# Changing an antibody against an Fe/B12 periplasmic-binding domain-containing protein

The target is an Fe/B12 periplasmic-binding domain-containing protein from Alphaproteobacteria.

Target sequence, possibly one domain of the protein: MPDATYVAFVPNGMSAKLRNVLQQEDTGAITWRERKVMFGSEFYFSGPPKLARATHAYVSQWVVGH

Starting antibody Fv, with the heavy and light chains each numbered sequentially: VH: QVQLVESGPGRVKPSQTLSLTCTVSGDSISSGRHTWNWIRQPAGKELEWIGRIYANGNTLYNPSLKSRVTISVDRSKNEFSLTLNSVTAADTAVYFCGRALGSKGLDYWGQGTLVTVSS VL: AIQMTQSPSTLSASVGDRVTITCRASQDVNDYVAWYQQKPGKAPKLLIYDATSLESGVPTRFSGSGSGTEFTLTISSLQPDDFASYYCQQDYDVPTFGRGTKVEIK

The two are predicted to dock like this:
Amino acid sequence: MPDATYVAFVPNGMSAKLRNVLQQEDTGAITWRERKVMFGSEFYFSGPPKLARATHAYVSQWVVGH
Amino acid sequence: QVQLVESGPGRVKPSQTLSLTCTVSGDSISSGRHTWNWIRQPAGKELEWIGRIYANGNTLYNPSLKSRVTISVDRSKNEFSLTLNSVTAADTAVYFCGRALGSKGLDYWGQGTLVTVSS
Amino acid sequence: AIQMTQSPSTLSASVGDRVTITCRASQDVNDYVAWYQQKPGKAPKLLIYDATSLESGVPTRFSGSGSGTEFTLTISSLQPDDFASYYCQQDYDVPTFGRGTKVEIK
Repeated sequence: MPDATYVAFVPNGMSAKLRNVLQQEDTGAITWRERKVMFGSEFYFSGPPKLARATHAYVSQWVVGH
Repeated sequence: QVQLVESGPGRVKPSQTLSLTCTVSGDSISSGRHTWNWIRQPAGKELEWIGRIYANGNTLYNPSLKSRVTISVDRSKNEFSLTLNSVTAADTAVYFCGRALGSKGLDYWGQGTLVTVSS
Repeated sequence: AIQMTQSPSTLSASVGDRVTITCRASQDVNDYVAWYQQKPGKAPKLLIYDATSLESGVPTRFSGSGSGTEFTLTISSLQPDDFASYYCQQDYDVPTFGRGTKVEIK
């Protein structure tokens, strides 16, 4: 299956924590990039569709839960 | 196959609240693949981005409008909505909803709905 | 906010002409620029994204170039369907659009 890309908004402060984790961890088949936007960042997760969706869901829940 | 359709009243009185809904078919707002945007265009003028909402419910607003703007999503209906408070004649415009994937621009737009602010 | 200064505002051209439209950003926007075509009474249609990438279904006579602060949209051989208004848009920060270029028949 072709790769899929998912986007999550992550507020300032939380974005720094997520960036540090992603830079230090082996993300396997997931590639990621960050784009700075007003009051936070957009994080893009690309890879196998199920895995990319799961990564996005995990990050989204983490952001909502603080 | 992706289609976006704006709906709402065509006329709003000054100082009242403008409310619009975008109904999305052929794609899911909850998927997290795209952002969901509102854009407006006054007659004969440039396009102005109003704001966007992400699948996780977060929003970003144009700073020039953010004190008056709310964007929300109804996942069960696959819709997202715009509320703009305290309108004036300067808010008269065609309002579009649009889908984007980050910096890749707005690849699907609604046909637009004219909202006139007048007494 | 980042200003997108688009020129010219109006351009008269004939079928077959090479048309070039420019946008200058008030600061470095990387390659986060899109180009749109809009016909009267219609929504804009995406032509180019990421400054140089052609959107699916858009004719190859359309091309985009530039990075940083200066961007161009080129139509290599103007066709009757290409008479319209064109807008650039940056999405590096709060999205902003150029004022548009109307391409009209000479």

The structures here are computed rather than measured, so every effect on binding is a prediction too.

1. Is light V94P a neutral change as far as binding goes? No, it is predicted to be beneficial. The valine in CDR-L3 rests against M38 in a target loop, and proline keeps that contact, while heavy R33 loses a hydrogen bond to target Y6. The contacts alone don't explain the gain, but proline restricts the backbone and may hold CDR-L3 in a shape that suits the methionine. The change is carried forward.

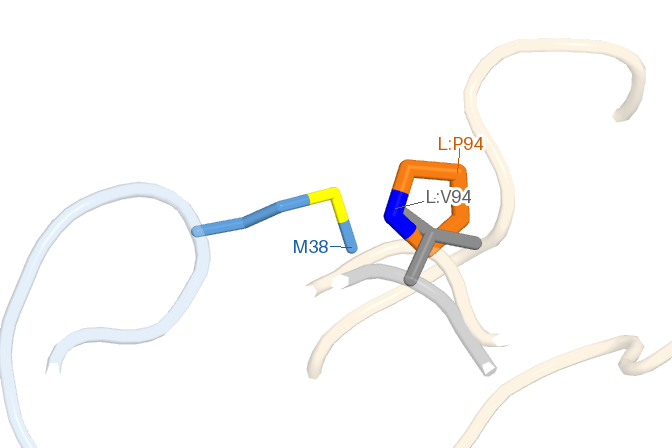
Light V94P beside target M38, with the old side chain in gray, the new one in orange and the target in blue. Only one of the repeated predictions is pictured each time, with dashes for its possible hydrogen bonds; the discussion ignores those that don't recur across predictions.

2. Would heavy L60F help or hurt the interaction with the target? It would hurt, according to the prediction. In CDR-H2, the leucine nestles against target F9, V37 and M38, whereas phenylalanine trades F9 for F39. New hydrogen bonds from CDR-H3 to target R35, E42 and Y44 do not make up the difference. A branched side chain may simply fit this hydrophobic patch better than a flat ring, and the leucine stays.

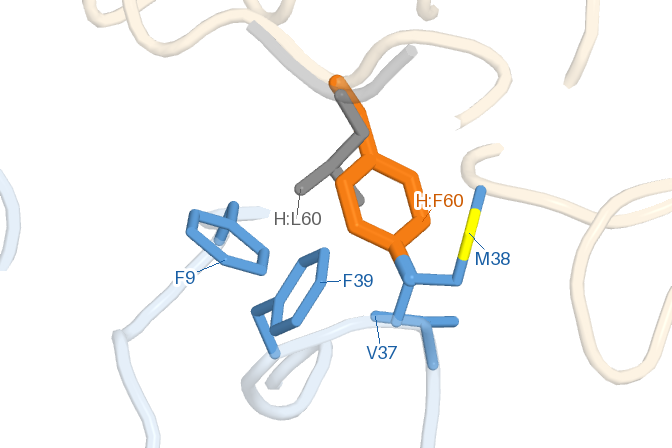
Heavy L60F among target F9, V37, M38 and F39.

3. Up, down or flat: where does binding go after heavy G102R? Predicted binding goes sharply down. This CDR-H3 glycine only grazes target R35, E42 and Y44, and with arginine the antibody can no longer be placed reliably on the target. Arginine could in principle pair with E42, but there may be too little room, or the loop may need glycine's flexibility. The change is dropped.

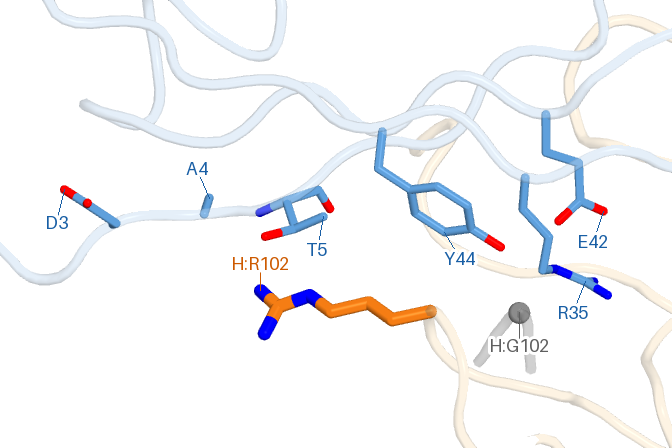
Heavy G102R laid onto the earlier design's pose, with target D3, A4, T5, R35, E42 and Y44.

4. Should we expect heavy R33V + light D93E to leave binding intact, or alter it? Expect it to become much worse. In the best design so far, heavy R33 in CDR-H1 lies against target Y6, and light D93 in CDR-L3 brushes target M38. The variant has no dependable bound arrangement, so there are no new contacts to read and no way to divide the blame. Neither change is kept.

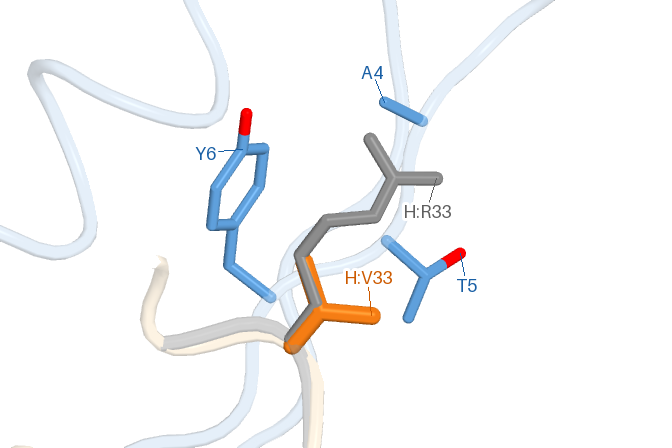
Heavy R33V laid onto the earlier design's pose, near target A4, T5 and Y6.

5. Is light D93S neutral for binding? No, it is modeled as detrimental. Serine skims target M38 much as aspartate does, but light D91 loses its backbone hydrogen bond to target R35, and heavy L60 comes away from M38. Heavy S103 gains hydrogen bonds to target R35 and E42 without rescuing the result. The aspartate may help position the residues around it, and it remains.

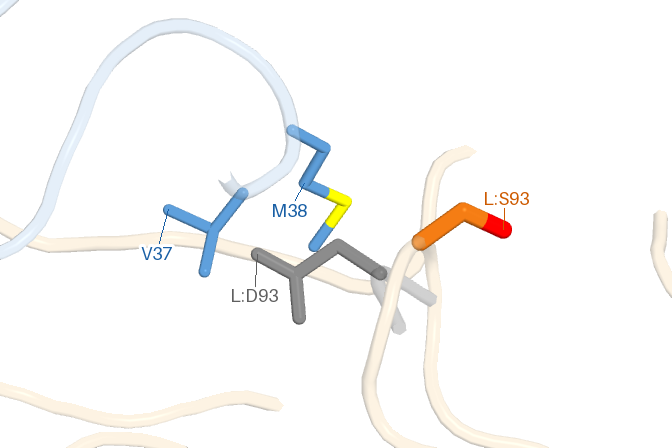
Light D93S next to target V37 and M38.

6. Would heavy R33L + heavy R52K help or hurt? The pair is predicted to hurt badly. Beforehand, heavy R33 leans on target Y6, while heavy R52 in CDR-H2 forms a salt bridge with target E42, close to the positive charge of target R35. Afterward, no trustworthy complex emerges, even though lysine preserves the charge at position 52. Either change could be responsible, and both are discarded.

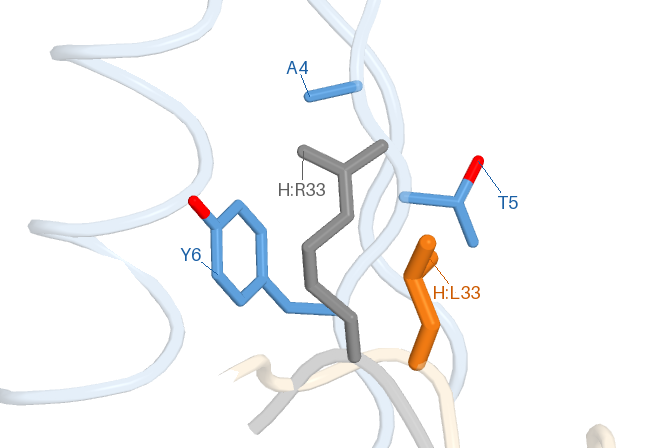
Heavy R33L alongside target A4, T5 and Y6.

7. Is binding up, down or flat after light Y32R? It is about flat in the prediction. The CDR-L1 tyrosine lies along target R35, and arginine does the same despite bringing like charges together. Elsewhere, heavy G102 gains a backbone hydrogen bond to target Y44, and light P94 loses contact with target M38. The position seems tolerant, perhaps because flat guanidinium groups can stack, but with no clear gain the tyrosine stays.

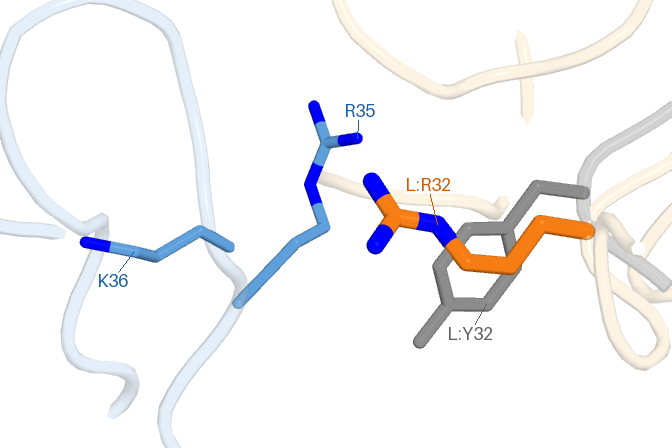
Light Y32R with target R35 and K36.

8. Should heavy H34Q + heavy G105S leave binding as it is, or shift it? The computed shift is large and for the worse. Heavy H34 in CDR-H1 hardly reaches target V7, and heavy G105 in CDR-H3 has no consistent contact, yet the variant finds no convincing position on the target. Direct contacts don't account for this, though one or both residues may support the shape of the loops. Both are left as they were.

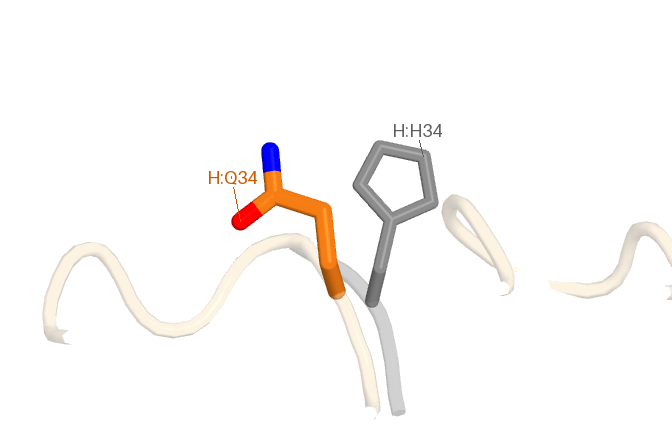
Heavy H34Q, with no target residue close enough to be drawn.

9. Is heavy N58F a neutral change for binding? No, it is predicted to be strongly beneficial. The CDR-H2 asparagine touches target F9, while phenylalanine spans F9, P11 and the helix residue V63. Nearby, heavy N56 gains a hydrogen bond to the backbone of target F9 and settles against target S60, and heavy R33 reaches target A4. The ring probably covers a hydrophobic surface that a small, polar amide leaves exposed. Heavy N58F joins light V94P in the best design so far.

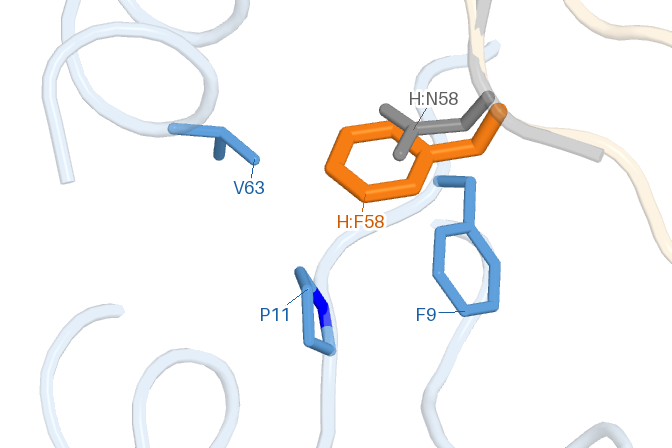
Heavy N58F with target F9, P11 and V63.

10. Does heavy G32S help or hurt the interaction? It hurts a great deal in the model. Both glycine and serine at this CDR-H1 position make a backbone-to-backbone hydrogen bond with V7 in a target strand. Serine also meets target H56, and heavy L101 meets target T5, but heavy N56 slips off target S60. Even a small side chain may crowd the helix or strain a backbone shape that suits glycine, so added contact need not be an advantage. The glycine is retained.

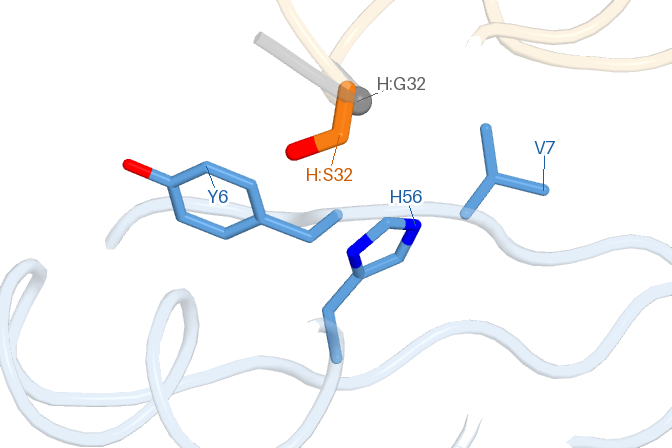
Heavy G32S near target Y6, V7 and H56.

11. Up, down or flat: what follows heavy S31G + heavy L60F? Predicted binding is far down. Heavy position 31 in CDR-H1 only skirts target Y6 either way. At heavy position 60, phenylalanine keeps target F9 but exchanges V37 for F39. The framework residues heavy W49 and P63 both lose target M38, although light Y32 gains a hydrogen bond to the backbone of target K36. Trial 2 casts suspicion on the ring, but the glycine may contribute too, and neither goes forward.

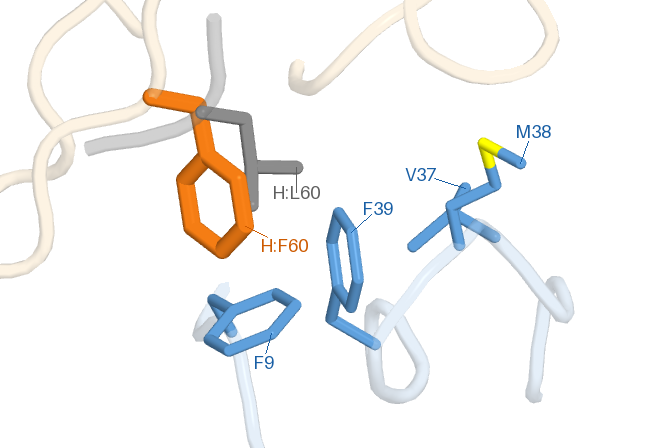
Heavy L60F surrounded by target F9, V37, M38 and F39.

12. Should we expect binding to stay intact with heavy L101Y + light D93N? No, it is expected to worsen greatly. Heavy L101 in CDR-H3 sits against target Y44, which the bulkier tyrosine scarcely touches. Light N93 preserves the aspartate's packing and hydrogen bond to the backbone at target M38, and adds contact with V37. Heavy S103 gains a backbone hydrogen bond to target Y44, while heavy R33 leaves target A4. Poorer packing at Y44 is a plausible cause, as is the lost negative charge, and the pair is set aside.

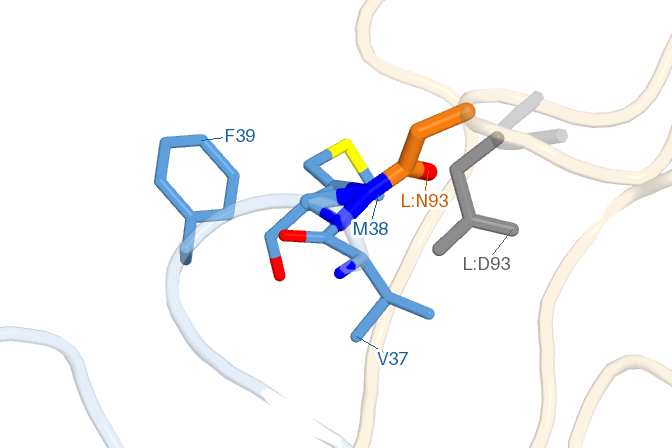
Light D93N beside target V37, M38 and F39.

13. Is light D91T neutral as far as binding goes? Yes, it is predicted to be roughly neutral. The CDR-L3 aspartate holds target R35 through a salt bridge and a backbone hydrogen bond, and threonine keeps only the latter. Heavy R33 and N56 also lose their respective contacts with target A4 and S60. The salt bridge appears dispensable, perhaps because pairing the charges only just repays the cost of removing their water. The design keeps light D91.

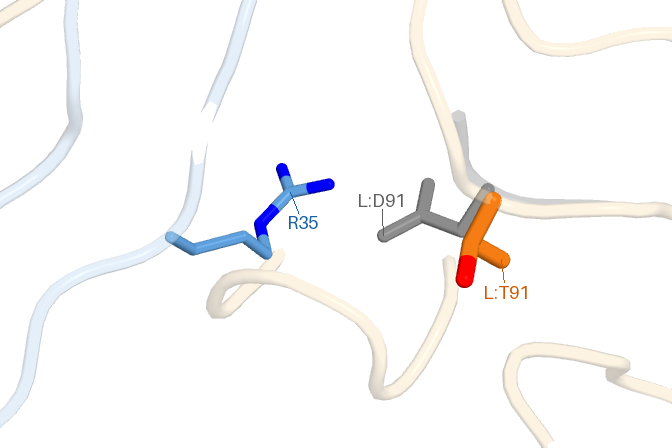
Light D91T next to target R35.

14. Would heavy L60F + heavy Y61M help or hurt binding? They would hurt severely, by the prediction. As in trial 11, phenylalanine contacts target F9 and F39 where leucine contacts F9 and V37. Its CDR-H2 neighbor at position 61 makes only glancing contact with target M38 before and after, and heavy R33 loses target A4. The result fits a preference for leucine at position 60, although the methionine's share is unknown. Neither change is adopted.

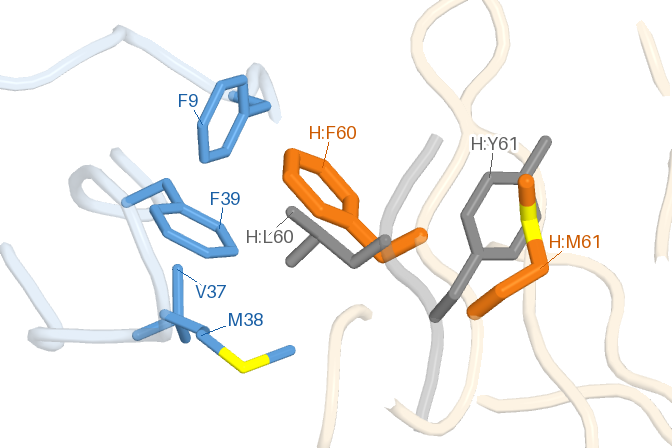
Heavy L60F + heavy Y61M with target F9, V37, M38 and F39.

15. Does binding go up, go down or stay flat after heavy Y54H + heavy G102P? Computed binding falls steeply. Heavy Y54 in CDR-H2 presses against target F9 and E42 and hydrogen bonds to E42, while heavy G102 lies just within reach of target E42 and Y44. The variant yields no reliable binding geometry. Histidine may be too short to do the tyrosine's job, or proline may distort CDR-H3, and this trial cannot separate the two. Both are dropped.

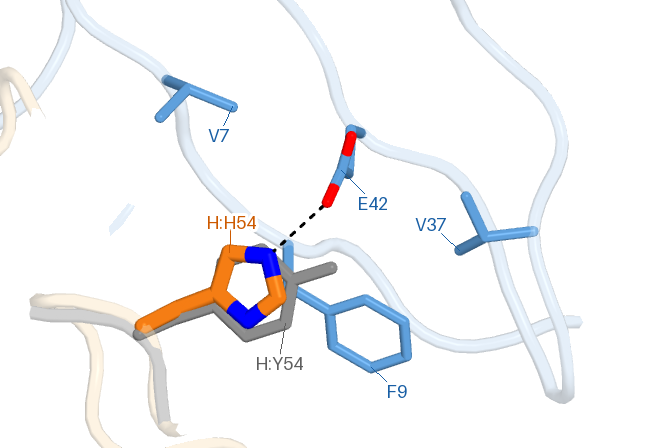
Heavy Y54H among target V7, F9, V37 and E42.

16. Should heavy R52K alone leave binding intact, or alter it? It is predicted to make binding far worse. In the best design so far, the arginine is only marginally in contact with target E42, whereas lysine forms a salt bridge with it and approaches target R35. Arginine shows that same arrangement in earlier models, so these contacts don't explain the loss. Its broad guanidinium group may provide a fit that lysine cannot, which could also account for trial 6. The arginine stays.

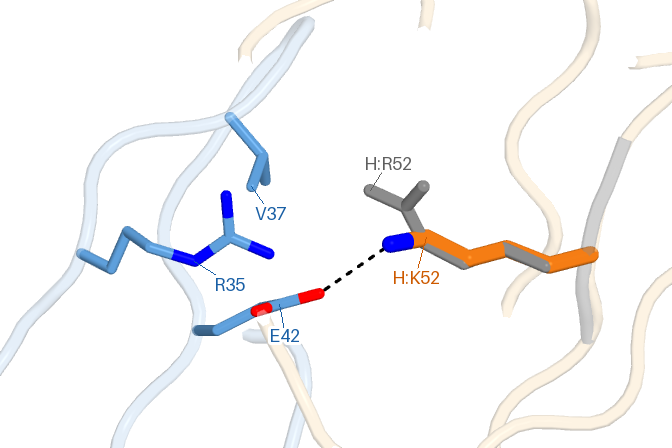
Heavy R52K near target R35, V37 and E42.

17. Is heavy R33E + light Y92S neutral for binding? No, the pair is modeled as beneficial. Glutamate still lies against target Y6, though it lacks the arginine's contact with A4. Light position 92 in CDR-L3 has no lasting contact as either residue, and heavy S103 now rests against target R35. The charge reversal or an indirect effect of the smaller serine might help, but the contacts give no clear reason and neither change can take the credit alone. Both are carried forward.

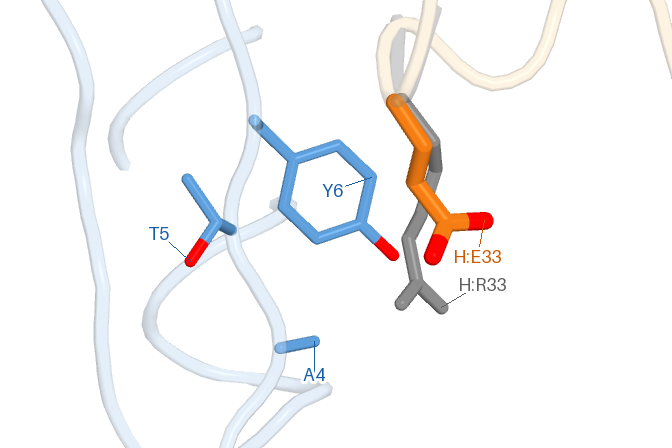
Heavy R33E alongside target A4, T5 and Y6.

18. Would heavy N56L + heavy L60P help or hurt the interaction? The prediction is that they hurt greatly. Leucine at heavy position 56 keeps target S60 and reaches V64, but cannot make asparagine's hydrogen bond to the backbone of target F9. Proline at heavy position 60 gives up target F9 and V37 and merely brushes M38. Heavy F58 also loses target P11 and heavy P63 loses target M38, while heavy L101 gains target T5. Either change could unsettle CDR-H2, and neither is kept.

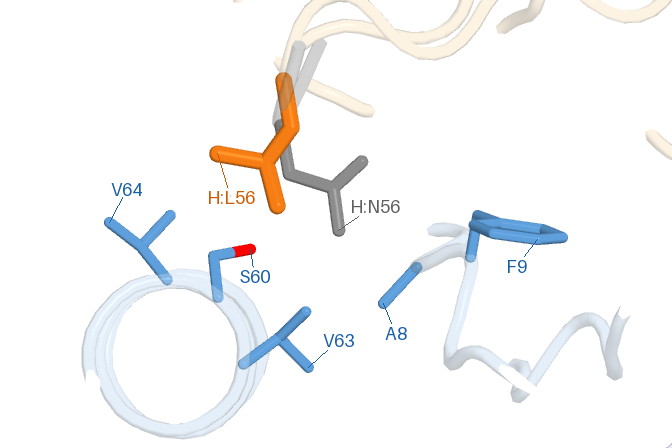
Heavy N56L with target A8, F9, S60, V63 and V64.

The best design overall comes from trial 17 and carries heavy R33E + heavy N58F + light Y92S + light V94P. It is predicted to bind far better than the starting antibody, and its interface is modeled with confidence.

Final sequence: VH: QVQLVESGPGRVKPSQTLSLTCTVSGDSISSGEHTWNWIRQPAGKELEWIGRIYANGFTLYNPSLKSRVTISVDRSKNEFSLTLNSVTAADTAVYFCGRALGSKGLDYWGQGTLVTVSS VL: AIQMTQSPSTLSASVGDRVTITCRASQDVNDYVAWYQQKPGKAPKLLIYDATSLESGVPTRFSGSGSGTEFTLTISSLQPDDFASYYCQQDSDPPTFGRGTKVEIK

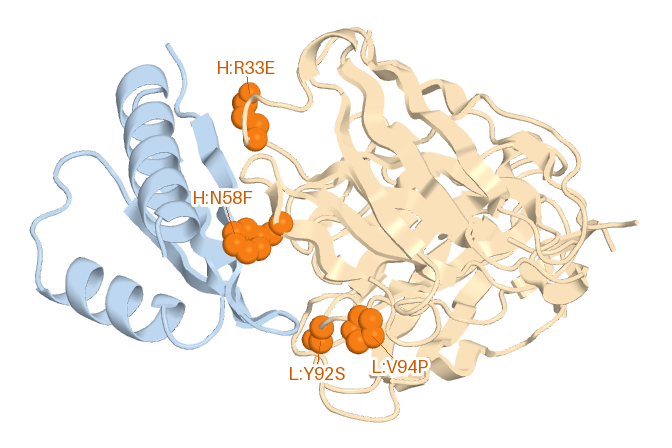
The whole final complex, with the target in pale blue, the antibody in pale orange and the side chains that differ from the start as orange spheres.

The predictions favor a binder whose CDR-H2 fits closely around target F9. That means an aromatic ring at heavy 58 to extend over target P11 and V63, leucine at heavy 60 to bridge target F9 and V37, and arginine rather than lysine at heavy 52 beside target E42. Heavy Y54 and N56 supply hydrogen bonds and look worth preserving, although each is only ever changed as part of a pair.

Around that core, the models prefer proline at light 94 and aspartate at light 93 next to target M38, and glycine at heavy 32 and 102. Leucine at heavy 101 seems to suit target Y44, while heavy E33 and light S92 are supported only together. There is more freedom at target R35, where light 32 accepts arginine and light 91 accepts threonine. The predictions argue against adding side chains at those two glycines, putting phenylalanine at heavy 60, and assuming that a conserved charge or an extra hydrogen bond makes a change safe.